Student: The target is a DUF2922 domain-containing protein from Bacillales: MTKRIELRFSNEDGRNVTVAVDSPVDPVDPQAVEAAMDAVLNEDVFYSSGGSITAKRDARIVERTVDTVFEA
The starting nanobody, numbered sequentially, is: QVQLQESGGGLVQAGGSLRLSCAASGNISSINTMGWYRQAPGKERELVASITNGGSTGYADSVKGRFTISRDNAKNTVYLQMNSLKPEDTAVYYCAAGGFTIIDPRERRLRLLYYWGQGTQVTVSS

In silico complex, binder last:
């Protein structure tokens, strides 16, 4: 099972912009996540078709589980 | 590219205090957060405390009110003041520094970068 983190923001159009975090440390440090989100806001480094990222919404940990129900 | 030098561990009686230090060197402009993780024998690693470059702090519930993290910006050093120590605090404490790098601005992906010290033993006797 692999965890990933999604950083969610609003852009100038008021739409959601998600930045994915590859290979997070376990356990995640919420302060490191917040610092990354602040840097994203301050540096304006990611493309968004609805304008610049303007605000933080949240950050969430997403886990995926796969159960194989058939194998050939 | 970031080196972490830890100090301050040791043996202490319950109720006592220790102060851990961690000095960062190398490409320190790439780090945004420093802090401490710990791991006791047979247990999972846990985050203890962290502090951002801007001074925002976080603590594990098990240490709130007893531990204080602080930083000296001039020395690129963080300190963990550990008071009212309990046998349950016995662990190897690891300094950690975190930053990030952008993988792809169009796909909006980044990677958290983590650097680790070698660890320092803290033992609290009853």

Tutor: Every structure and binding verdict here is computed, not measured.

Student: What does T57Y + G58Y + F100V do?

Tutor: The candidate ranks level with the start, which remains the baseline. In the binder's CDR2, Tyr58 gains packing against target Pro30 and Gln31, while Tyr57 only grazes Gln31, as threonine did. In CDR3, Val100 keeps target Ala36 but loses Ala39. Gain and loss may cancel.

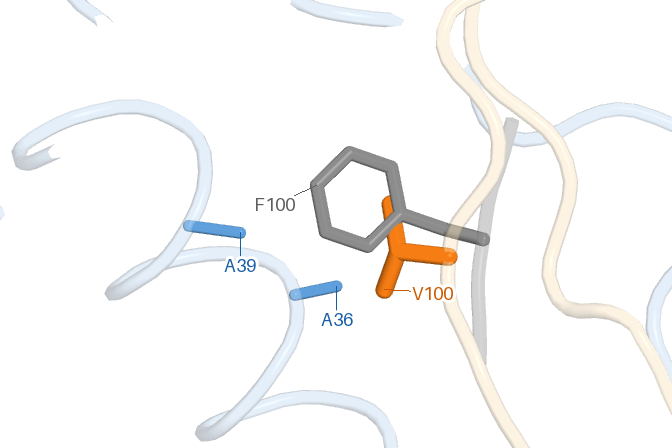
F100V beside target Ala36 and Ala39, with the old side chain gray, the new one orange and target residues blue. Only one of the repeated predictions is pictured each time, with dashes for its possible hydrogen bonds; the discussion ignores those that don't recur across predictions.

Student: And L112T, in CDR3?

Tutor: The modelled interface holds steady. Leucine rests on target Val21; threonine instead hydrogen-bonds to the backbone of target Asp22 and Ser23, apparently an even trade. The baseline stays.

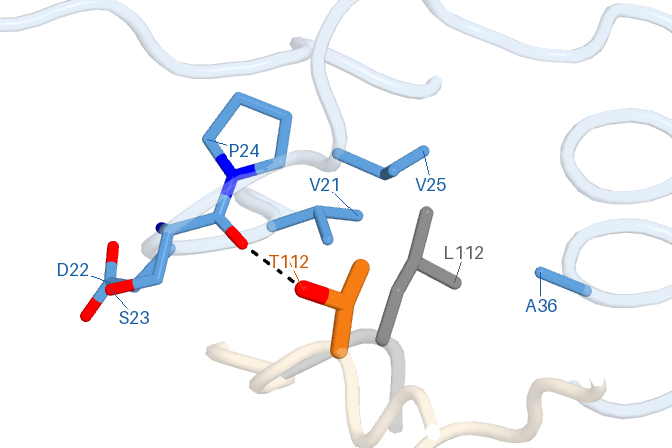
L112T near target Val21, Asp22 and Ser23.

Student: How about T52I, in CDR2?

Tutor: It is a poorer predicted binder. Both side chains lie against target Gln31, but binder Ser50 switches from packing on Gln31 to hydrogen-bonding with it, and binder Leu110 loses target Phe46. The extra bulk may shift the fit.

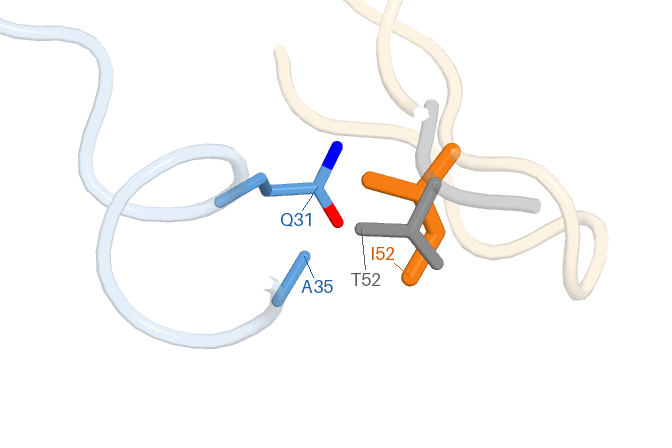
T52I beside target Gln31 and Ala35.

Student: What about S50E + I102Y + L110Q?

Tutor: That ranks far lower, with no reliable pose. In the baseline, binder Ser50 hydrogen-bonds to target Asp29, Ile102 touches target Val45 and Phe46, and Leu110 nestles against target Val19, Val21 and Phe46. Acid beside acid, or polar glutamine in a greasy patch, could be responsible.

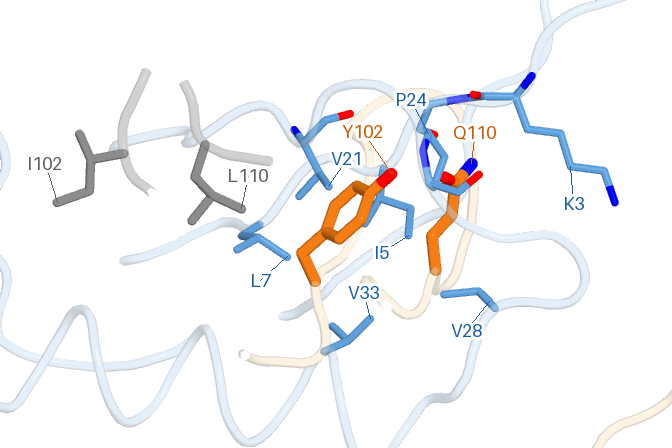
L110Q and I102Y laid onto the baseline pose, with target Leu7 and Val21 among the residues drawn.

Student: And S56T + L110Y + R111G?

Tutor: The modelled interface deteriorates sharply, leaving the pose uncertain. Binder Ser56 had hydrogen-bonded to target Gln31, while Arg111 only skimmed target Asp22 and Ser23. Tyrosine may be too large for Leu110's spot, but no swap is isolated.

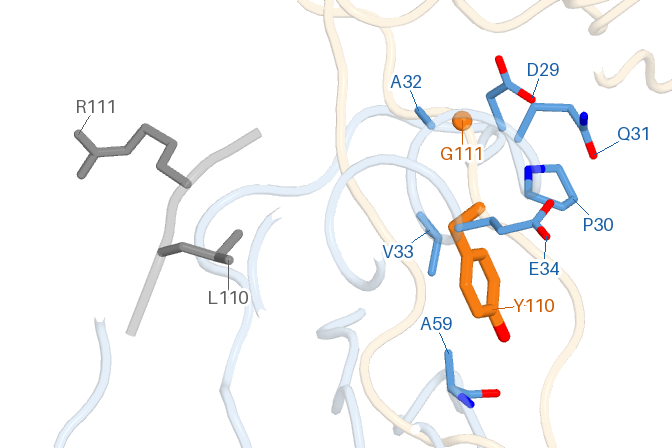
L110Y and R111G laid onto the baseline pose, with target Asp29 through Glu34 drawn.

Student: What happens with T33A + T52S + D104W?

Tutor: This candidate ranks lower. Ala33 in CDR1 keeps target Ala32, but both shortened side chains lose their packing on target Gln31. Trp104 in CDR3 hardly reaches target Phe46, just like the aspartate, and neighboring Pro105 loses target Phe46 and Tyr47. Any of these losses could matter.

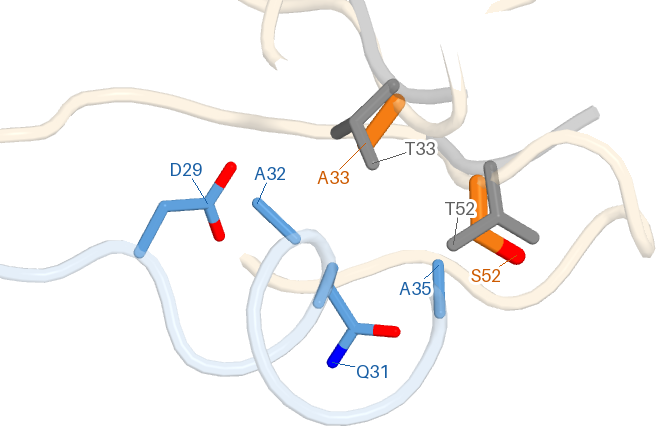
T33A and T52S near target Gln31, Ala32 and Ala35.

Student: And P105A, in CDR3?

Tutor: It is a better predicted binder and becomes the baseline. Alanine gives up proline's packing on target Phe46 but keeps the backbone hydrogen bond with target Tyr47, and binder Arg111 settles against target Asp22. Removing the ring may let the loop relax.

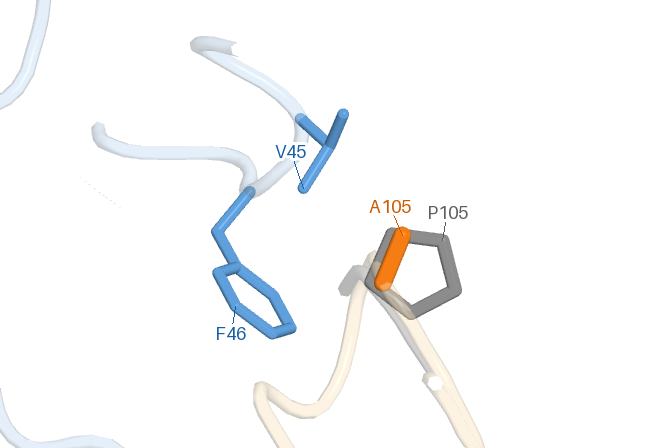
P105A beside target Val45 and Phe46.

Student: What does F100G do?

Tutor: The modelled interface deteriorates. Phenylalanine covers Ala36 and Ala39 on the target helix, whereas glycine makes no lasting contact. Those small alanines probably leave a surface that needs a side chain over it.

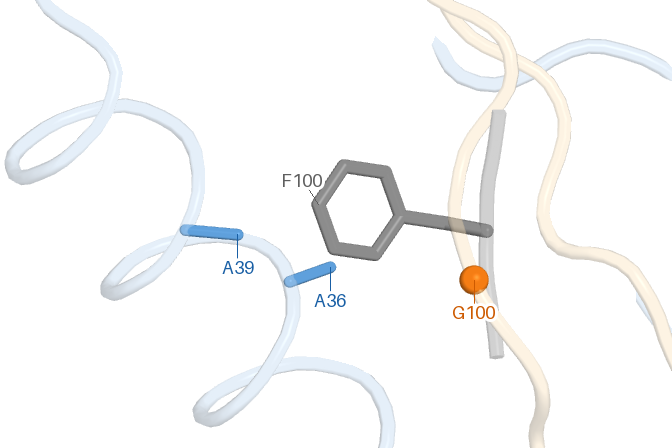
F100G opposite target Ala36 and Ala39.

Student: How does F100Y + L110I + Y114I fare?

Tutor: It ranks higher, and all three CDR3 swaps are carried forward. Tyr100 still covers target Ala36 and Ala39. Ile110 retains target Val19, Val21 and Phe46, plus backbone hydrogen bonds with Ala20 and Asp22. Ile114 takes over tyrosine's contact with target Val25. With the partners unchanged, the contacts don't explain the gain.

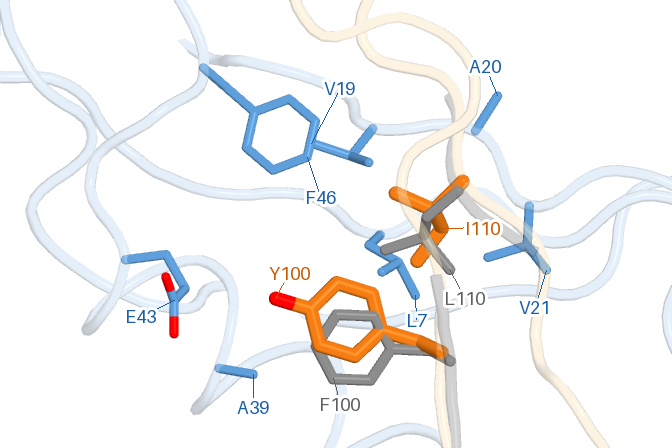
L110I and F100Y with target Val19, Val21, Ala39 and Phe46.

Student: And E107R?

Tutor: The ranking is essentially unchanged, so the baseline stands. Neither side chain at this CDR3 position stays in touch with the target, which probably makes the charge reversal harmless.

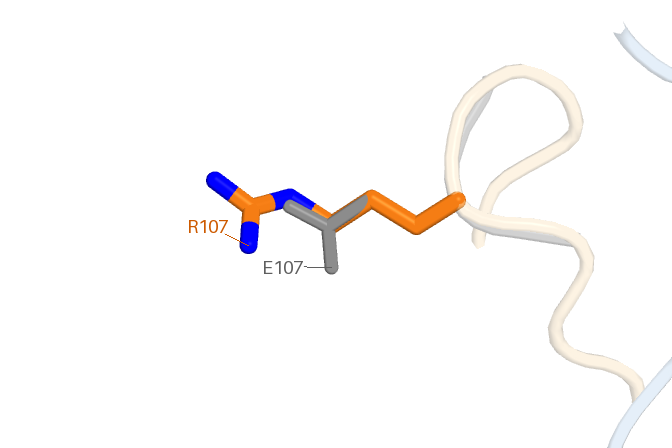
E107R, with no target residue near enough to draw.

Student: What about N32I, in CDR1?

Tutor: It is a comparable predicted binder and isn't kept. Asparagine touches target Ala35, and isoleucine reaches Ala36 too. A nonpolar side chain suits these alanines, but the added contact brings no clear benefit.

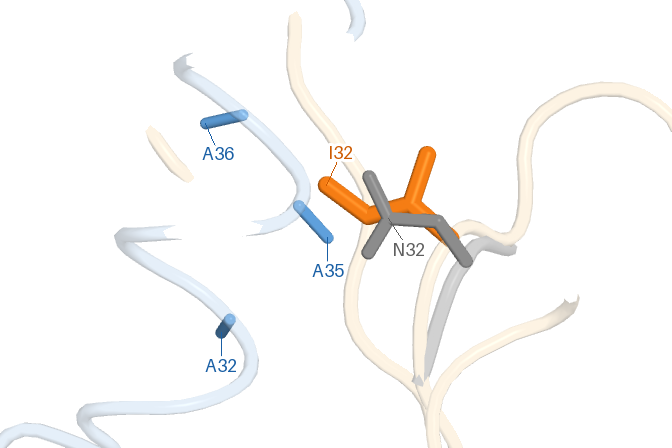
N32I beside target Ala32, Ala35 and Ala36.

Student: And T33Q, next door?

Tutor: It ranks much lower. Glutamine keeps target Ala32 but loses Gln31, as does binder Thr52. Framework Tyr37 and Arg45 also lose their hydrogen bonds to the backbone of target Pro27 and Asp26. Since alanine lost Gln31 too, threonine's compact, branched shape may be what fits.

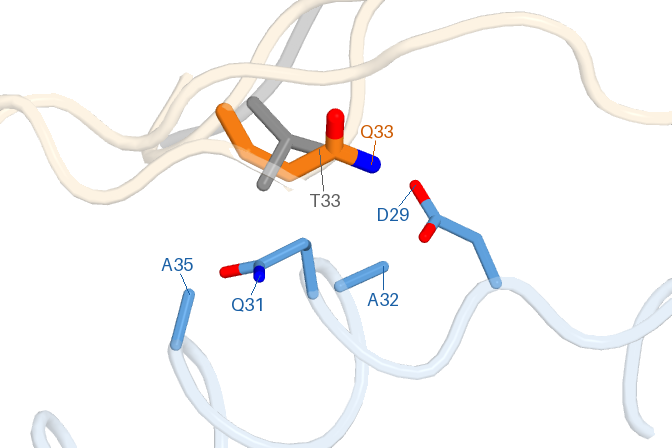
T33Q near target Asp29, Gln31 and Ala32.

Student: What does R109M do?

Tutor: The modelled interface is about as good as before, and the baseline stays. This CDR3 arginine forms a salt bridge with target Asp22. Methionine merely leans on it, but binder Arg111 picks up the bridge, probably compensating.

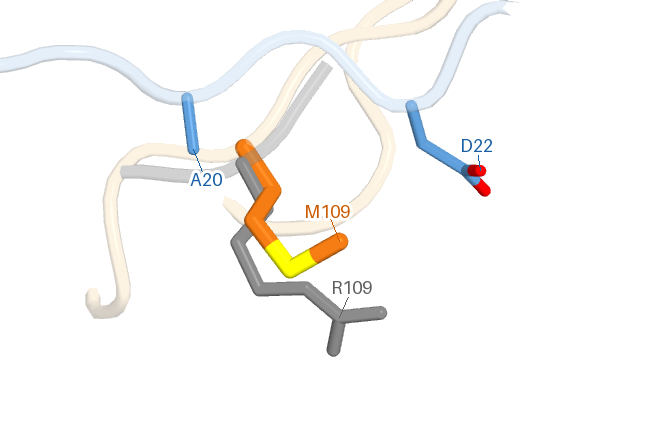
R109M beside target Ala20 and Asp22.

Student: How about S50V + T57P + R111Q?

Tutor: That is a much poorer predicted binder, without a dependable pose. Valine lacks the hydroxyl that bonds to target Asp29, and proline could disturb binder Thr57's backbone hydrogen bond to target Gln31. Binder Arg111 only brushed target Asp22, so I suspect the CDR2 swaps.

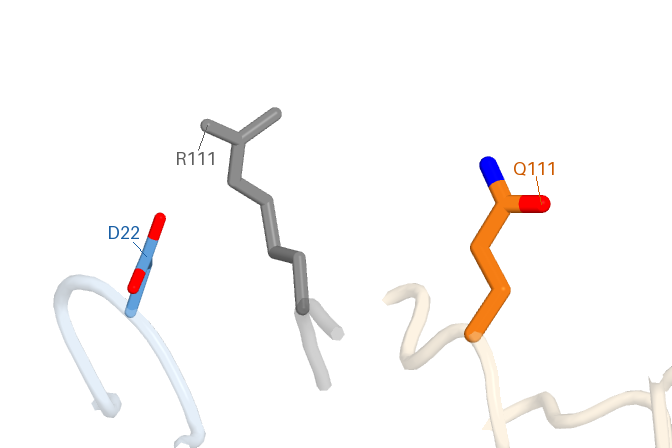
R111Q laid onto the baseline pose, near target Asp22.

Student: And S50K + I102S + R108V?

Tutor: It ranks far lower, and no convincing pose emerges. Besides replacing Ser50, it shrinks binder Ile102, which rested on target Phe46. It also removes binder Arg108, which lay across target Val17, Val19 and Phe46 and hydrogen-bonded to the backbone of Thr18 and Tyr47. Valine has neither that reach nor those donors, though the blame can't be divided.

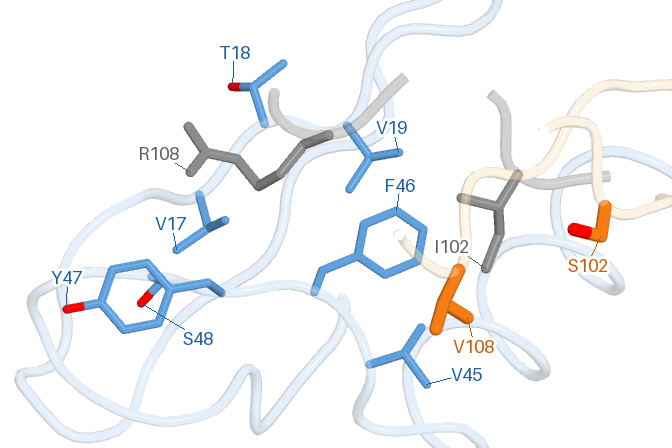
R108V and I102S laid onto the baseline pose, near target Val17, Val19, Phe46 and Tyr47.

Student: What about R109I?

Tutor: It ranks alongside the baseline and isn't adopted. Like methionine, isoleucine touches target Asp22 while binder Arg111 supplies the salt bridge. Either arginine seems able to serve.

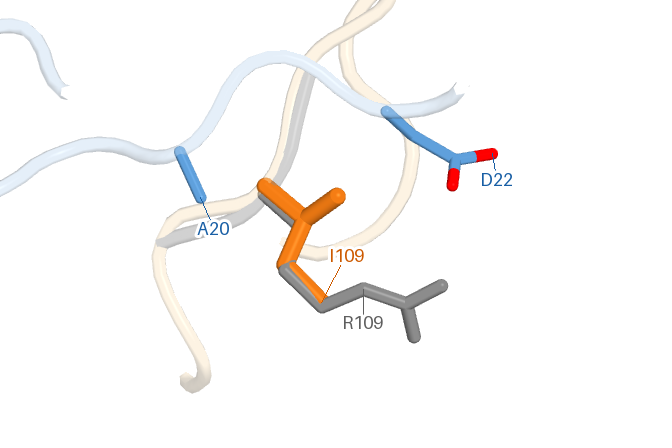
R109I beside target Ala20 and Asp22.

Student: And S50E alone?

Tutor: The modelled interface deteriorates badly, with no trustworthy pose, so this swap alone suffices to spoil it. Glutamate replaces a hydrogen-bond donor to target Asp29 with a like charge. Yet the valine and lysine candidates also ranked far lower, albeit with other swaps, suggesting that serine's small size and hydroxyl matter beyond charge.

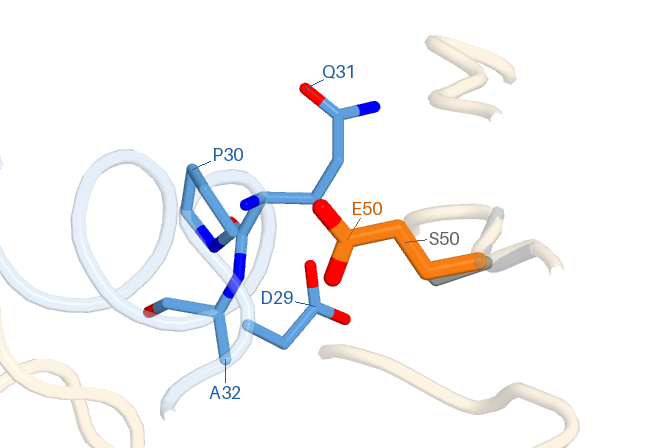
S50E laid onto the baseline pose, near target Asp29 and Gln31.

Student: What does N32I + T52S + G98Y give?

Tutor: A better predicted binder, and a new baseline. In CDR3, Gly98 had no stable contact; tyrosine packs against target Val25, Asp29 and Ala32 and hydrogen-bonds to the backbone of Pro27 and Asp29. Ile32 spans target Ala35 and Ala36, Ser52 lets go of target Gln31, and the backbone hydrogen bonds from framework Tyr37 and Arg45 disappear. Since N32I alone made little difference, Tyr98 filling a gap is the likeliest cause, though it isn't isolated.

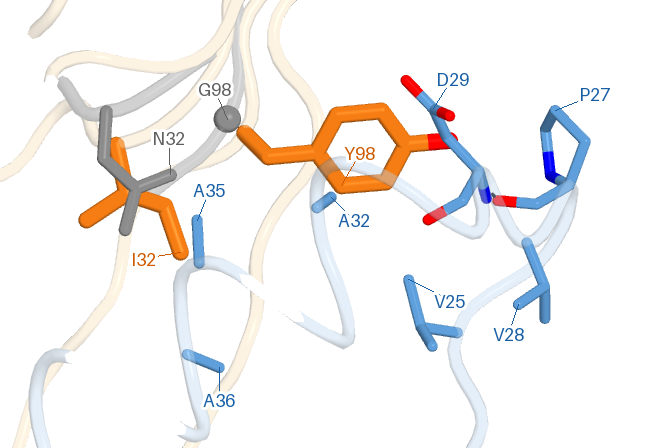
G98Y and N32I with target Val25, Pro27, Asp29, Ala32, Ala35 and Ala36.

Student: Which design is best overall?

Tutor: That one, carrying N32I + T52S + G98Y + F100Y + P105A + L110I + Y114I. It ranks far higher than the start, with a confidently predicted interface: QVQLQESGGGLVQAGGSLRLSCAASGNISSIITMGWYRQAPGKERELVASISNGGSTGYADSVKGRFTISRDNAKNTVYLQMNSLKPEDTAVYYCAAYGYTIIDARERRIRLLIYWGQGTQVTVSS

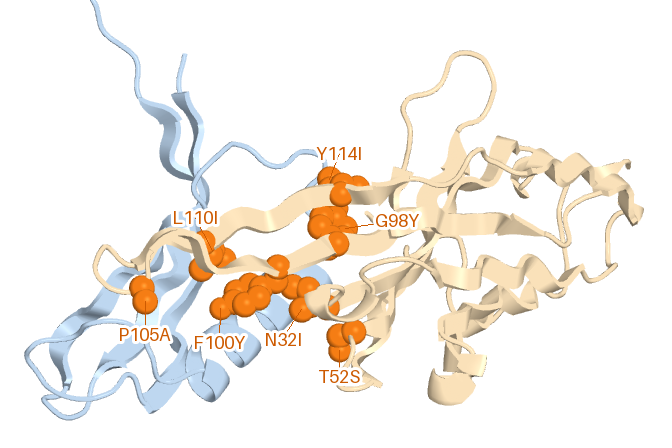
The final complex, with the target pale blue, the binder pale orange and changed side chains as orange spheres.

Student: So what does this target want from a binder?

Tutor: The predictions favor a CDR3 that pairs its backbone with target Ala20, Asp22 and Tyr47 while covering the nonpolar patch of Val19, Val21 and Phe46. The best design does this with Ile102, a small Ala105, a long Arg108 and an aliphatic Ile110. They also favor an aromatic at binder position 100 over target Ala36 and Ala39, probably tyrosine at 98 against the target's Val25 to Asp29 loop, and arginine at 109 or 111 for target Asp22.

Near target Asp29 and Gln31, they favor keeping binder Ser50 and Thr33, with a small residue at 52. Binder positions 107 and 112 appear more tolerant. Avoid glutamate at 50, glutamine at 33, isoleucine at 52 and glycine at 100. Glutamine or tyrosine at 110 and valine at 108 are suspect too, though they appear only alongside other swaps.